# Side-chain replacements in a minibinder against Rpo5

The target is DNA-directed RNA polymerase subunit Rpo5 from Staphylothermus marinus.

Target sequence: MSRKKPNILEHELVPKHEVLSVREAAELLRKLKIKPAQLPWISIDDPVVKAIKAKPGDIIRIIRKSPTAGEAIAYRYVVVDTLRPRKKEKV

Starting binder sequence: SNDDDDGVSEDDDDEAIRMYLNYRMENAEQLMRKAREYREEDPEQARKFERAVREMLPLIEAERAKQ

Backbone model:
Amino acid sequence: MSRKKPNILEHELVPKHEVLSVREAAELLRKLKIKPAQLPWISIDDPVVKAIKAKPGDIIRIIRKSPTAGEAIAYRYVVVDTLRPRKKEKV
Amino acid sequence: SNDDDDGVSEDDDDEAIRMYLNYRMENAEQLMRKAREYREEDPEQARKFERAVREMLPLIEAERAKQ
């Protein structure tokens, strides 16, 4: 059995979720040269979004610390549902 | 200080902030349109969109006032 099992190295640090200030959000978008909707989305119904009281149009910074990979930062754009067409033909 | 004063950091921050707040206004406008579209078929969802806009607008205006 490999001691490489993630149990130890995937020490679950509680990810930090922060709502970016207006200045931080603006700076991020300027550096990336993108619109907010081009970021990966997270629904306003997401339990984490509710917990931090983020509002639609906010940008959330997610900070994940790992004993193996150090610090990883991700950004998400808060949306009300997906806003995509209702008629999604999938079946 | 004619036109050689282009390195002012305040101008860059202000423009970026104004653009972000404009995006947030566009989002609020889109949600209002969605609320109207859902009003008949799914009133609960329409109210959800309306509530979101009601919460967004004061925040946007407050941030604009700081500019």

All structures and binding changes here are computational predictions, not laboratory measurements.

## The N-terminal loop and first helix

After D5P, the binder is predicted to bind as before. Position 5 lies in its N-terminal loop, where neither aspartate nor proline holds a steady contact with the target. The starting design remains the running best.

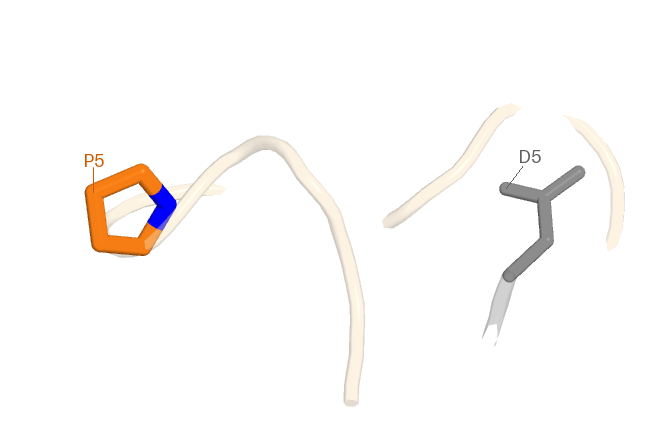
D5P, with the old binder laid onto the new pose, the old side chain gray and the new one orange; target residues, blue in other close-ups, are too distant to draw. In every panel, a dashed line is a polar contact in that particular model; the description keeps to bonds found in a majority of the models.

With I17V, the binder is expected to match the running best in affinity. In the first helix, I17 rests against target V22 and R23. The smaller valine keeps both contacts and adds target A26, so either branched hydrophobic side chain seems adequate. The replacement is not kept.

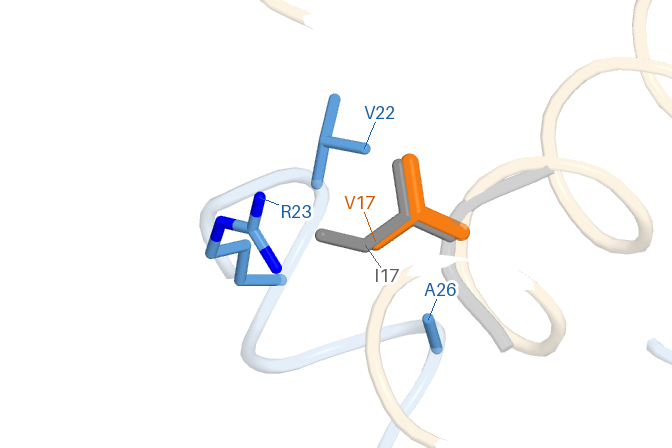
I17V beside target V22, R23 and A26.

For the R24H mutant, the predicted verdict is an impaired binder. R24, further along the first helix, hydrogen-bonds to the backbone of target P56, lies against G57 and D58, and forms a salt bridge with D58. Histidine retains only the G57 contact, probably because it is shorter and mostly uncharged. The running best stands.

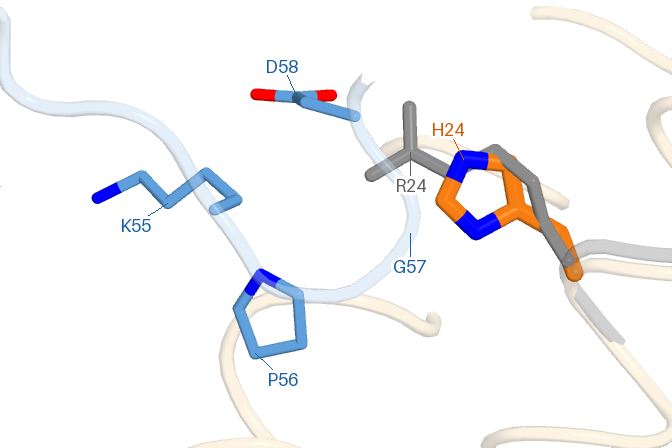
R24H beside target K55, P56, G57 and D58.

Consider I17V/R24K, which is predicted to leave binding about the same. Valine preserves the contacts with target V22 and R23. Lysine keeps the salt bridge to target D58, while the backbone hydrogen bond moves from target P56 to G57. Both replacements conserve the local chemistry, and the pair is not carried forward.

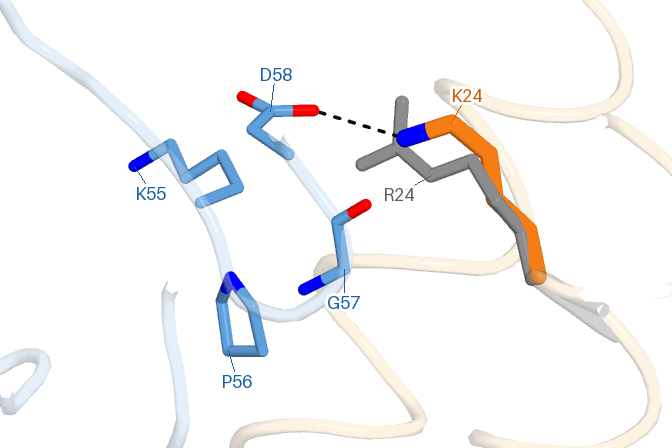
R24K in the double mutant, beside target K55, P56, G57 and D58.

Modelled binding after Y20Q is weaker. The binder's Y20 reaches from the first helix across target V22, A25, A26, L29 and P36, and hydrogen-bonds to the backbone of G57. Glutamine touches only the two alanines, and the pose shifts. This largely nonpolar patch appears to need the broad surface of the ring, so tyrosine stays.

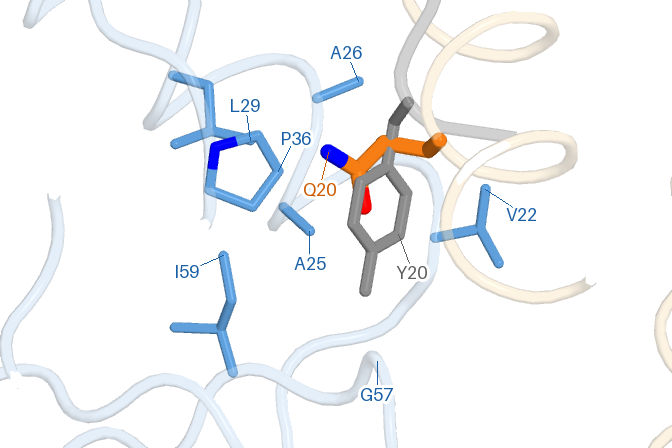
Y20Q among target V22, A25, A26, L29, P36, G57 and I59.

After R24K alone, the binder is predicted to bind more tightly. Lysine again keeps the salt bridge to target D58 and hydrogen-bonds to the backbone of G57 instead of P56. Its compact charged tip may fit here better than arginine's, although the contacts do not clearly explain why no gain appears alongside I17V. This mutant becomes the running best.

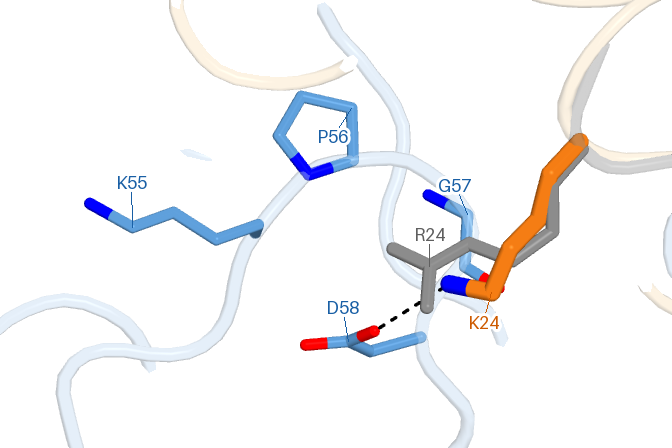
R24K beside target K55, P56, G57 and D58.

## The second helix and the interface margins

With I17V/E55I, computed affinity is on a par with the running best. V17 touches target A26 as well as V22 and R23. In the binder's second helix, E55 forms a salt bridge with target K55, whereas isoleucine simply rests against that lysine. Nonpolar contact may make up for the lost charge pair. Neither replacement is kept.

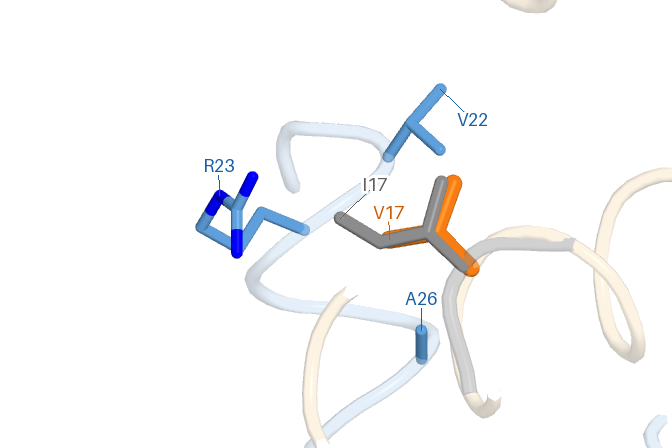
I17V in the double mutant, beside target V22, R23 and A26.

The Q45A mutant is predicted to be an equivalent binder. Q45, in the second helix, only grazes target D81 and L83, and alanine makes no lasting contact. The glutamine seems to contribute little here, and the running best is unchanged.

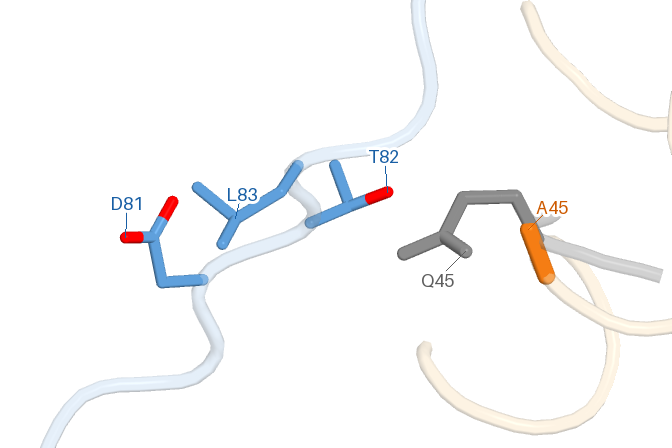
Q45A near target D81, T82 and L83.

Consider Q45N/E63I, which is expected to worsen binding greatly. Asparagine gives up the faint contacts of Q45. Near the end of the second helix, E63 lies against target V22, but isoleucine finds no steady partner. The salt bridge from binder E55 to target K55 also disappears. The tolerance of alanine at position 45 casts suspicion on E63I, though this mutant cannot separate the two replacements. Both are dropped.

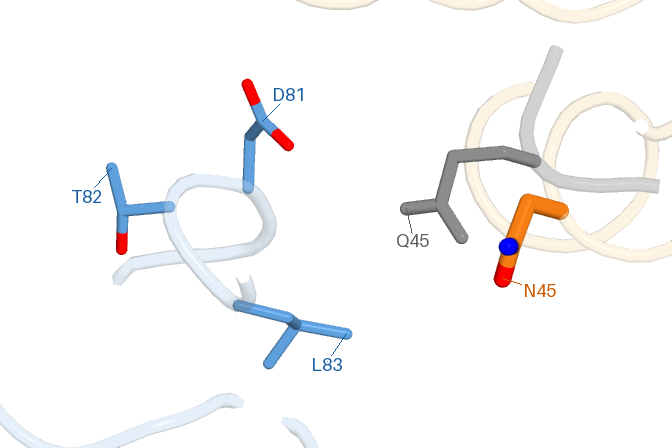
Q45N in the double mutant, near target D81, T82 and L83.

Predicted binding after D5P, now on the R24K background, is about the same. Neither residue at this loop position engages the target steadily, and the mutant is set aside.

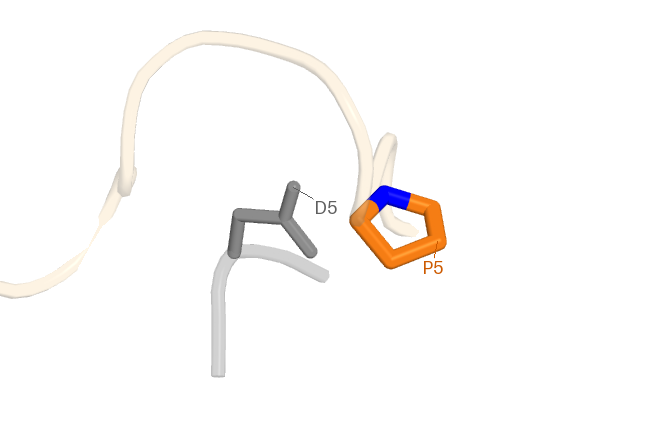
D5P, with the old binder laid onto the new pose and no target residue near enough to draw.

After E63W, the binder is expected to bind far more loosely. Tryptophan loses the glutamate's contact with target V22 and makes no stable one of its own. Binder L21 also parts from target V22, and binder M56 from target P56. Together with the mutant containing E63I, this suggests that bulky hydrophobic residues here disturb how the helices sit on the target. E63 stays.

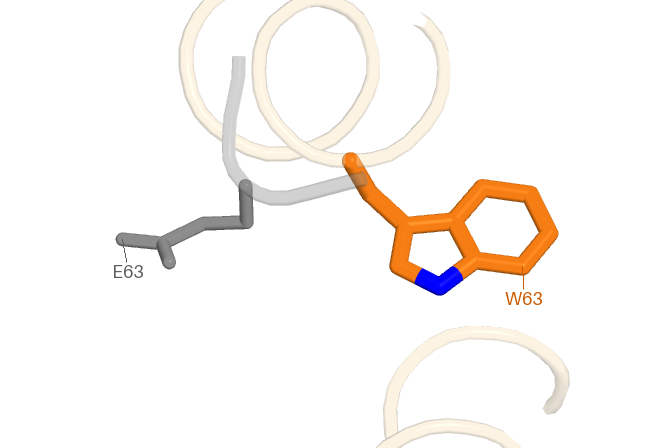
E63W, with the old binder laid onto the new pose and no target residue within drawing range.

## The faces toward the target's helix, strands and tail

With D5P/D13M, the binder is predicted to show a slight gain in affinity over the running best. Position 5 still has no steady partner. Early in the first helix, D13 forms salt bridges with target R23 and R30 but sits close to the like charge of target E27. Methionine instead lies against target R23, A26 and E27.

Because D5P alone changes little, the gain plausibly comes from exchanging that repulsion for packing, although D13M is not tested alone. Both replacements join R24K in the running best.

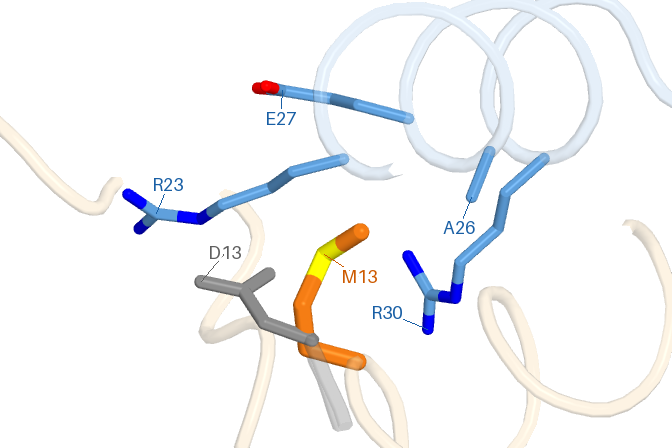
D13M in the double mutant, beside target R23, A26, E27 and R30.

For the N27Y mutant, the computed verdict is a slightly improved binder. N27, in the first helix, only brushes target P56, G57 and Y77. Tyrosine settles against target P56 and V79 and hydrogen-bonds to the backbone of V80, while binder K24 gains packing against target G57. The ring seems to span a gap that asparagine leaves open. N27Y is carried forward.

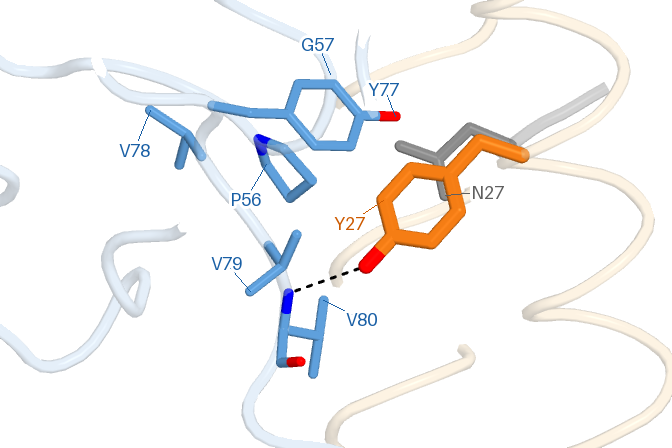
N27Y beside target P56, G57, Y77, V78, V79 and V80.

Consider K34E/E41D, which leaves predicted binding essentially unchanged. Toward the end of the first helix, K34 and E41 make only glancing contact with target T82 and R86, respectively, and their replacements hold none steadily. Binder E37 gains a salt bridge to target K87, while binder Y38 loses its packing against target R86. Such changes may offset one another, and the pair is not kept.

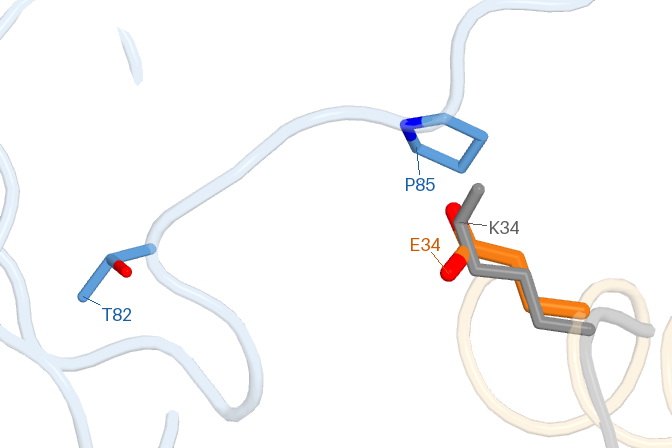
K34E in the double mutant, near target T82 and P85.

Modelled binding after A52W is slightly weaker. A52, in the second helix, scarcely reaches target P56 and V80, whereas tryptophan presses against both and against I44. However, binder K24 loses its hydrogen bond and packing with target G57. The large ring may gain its contacts at the expense of the neighboring fit, so alanine stays.

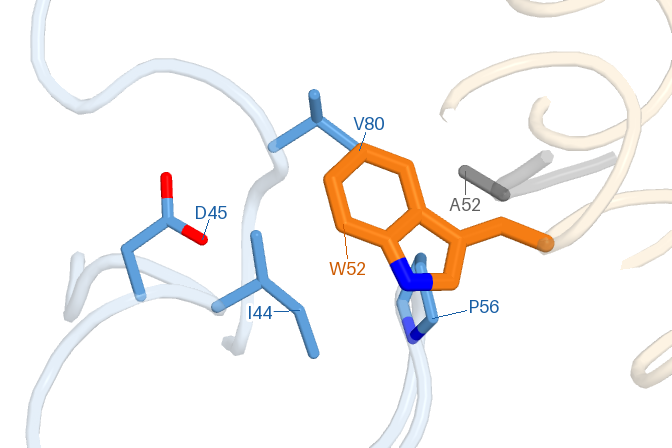
A52W beside target I44, D45, P56 and V80.

After Y27F, the binder is expected to bind as before. Phenylalanine keeps the contacts with target P56 and V79 and adds G57, but loses the hydrogen bond to the backbone of target V80. The ring therefore seems to matter more than the hydroxyl. The running best retains tyrosine.

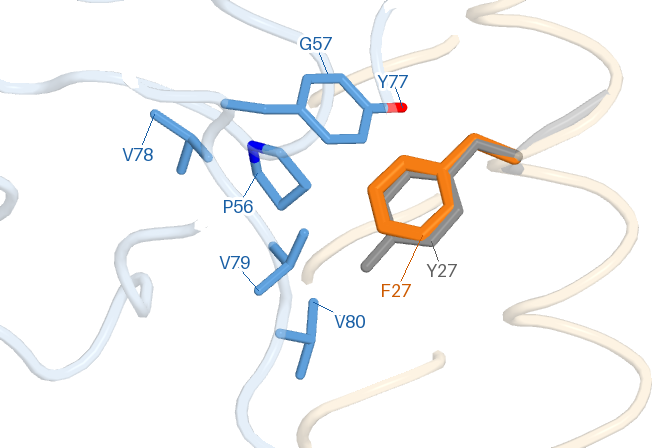
Y27F beside target P56, G57, Y77, V78, V79 and V80.

## The whole interface

The best design overall is D5P/D13M/R24K/N27Y, which is predicted to bind far better than the starting design, with a confidently modelled interface.

Final binder sequence: SNDDPDGVSEDDMDEAIRMYLNYKMEYAEQLMRKAREYREEDPEQARKFERAVREMLPLIEAERAKQ

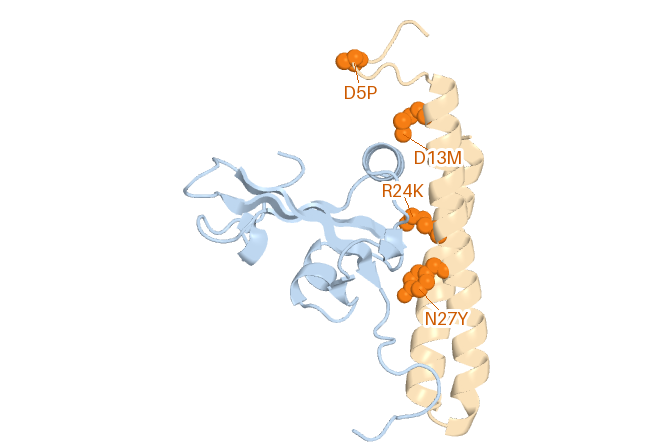
The final complex, with the target pale blue, the binder pale orange and the side chains that differ from the start as orange spheres.

Against Rpo5, the predictions favor a first helix that presents tyrosine at position 20 to the nonpolar patch around target A25 and L29, and lysine at 24 to target G57 and D58. Smaller predicted benefits come from an aromatic ring at binder position 27, against target P56 and V79, and probably from methionine at 13, beside target E27. Binder position 17 accepts isoleucine or valine, though isoleucine is the safer partner for K24.

In the second helix, the predictions favor keeping glutamate at 63 and, less strongly, alanine at 52. Binder positions 5, 34, 41 and 55 appear tolerant of the replacements tried, and 45 accepts alanine. The choices to avoid in the binder are glutamine at 20, histidine at 24, tryptophan at 52 and bulky hydrophobic side chains at 63.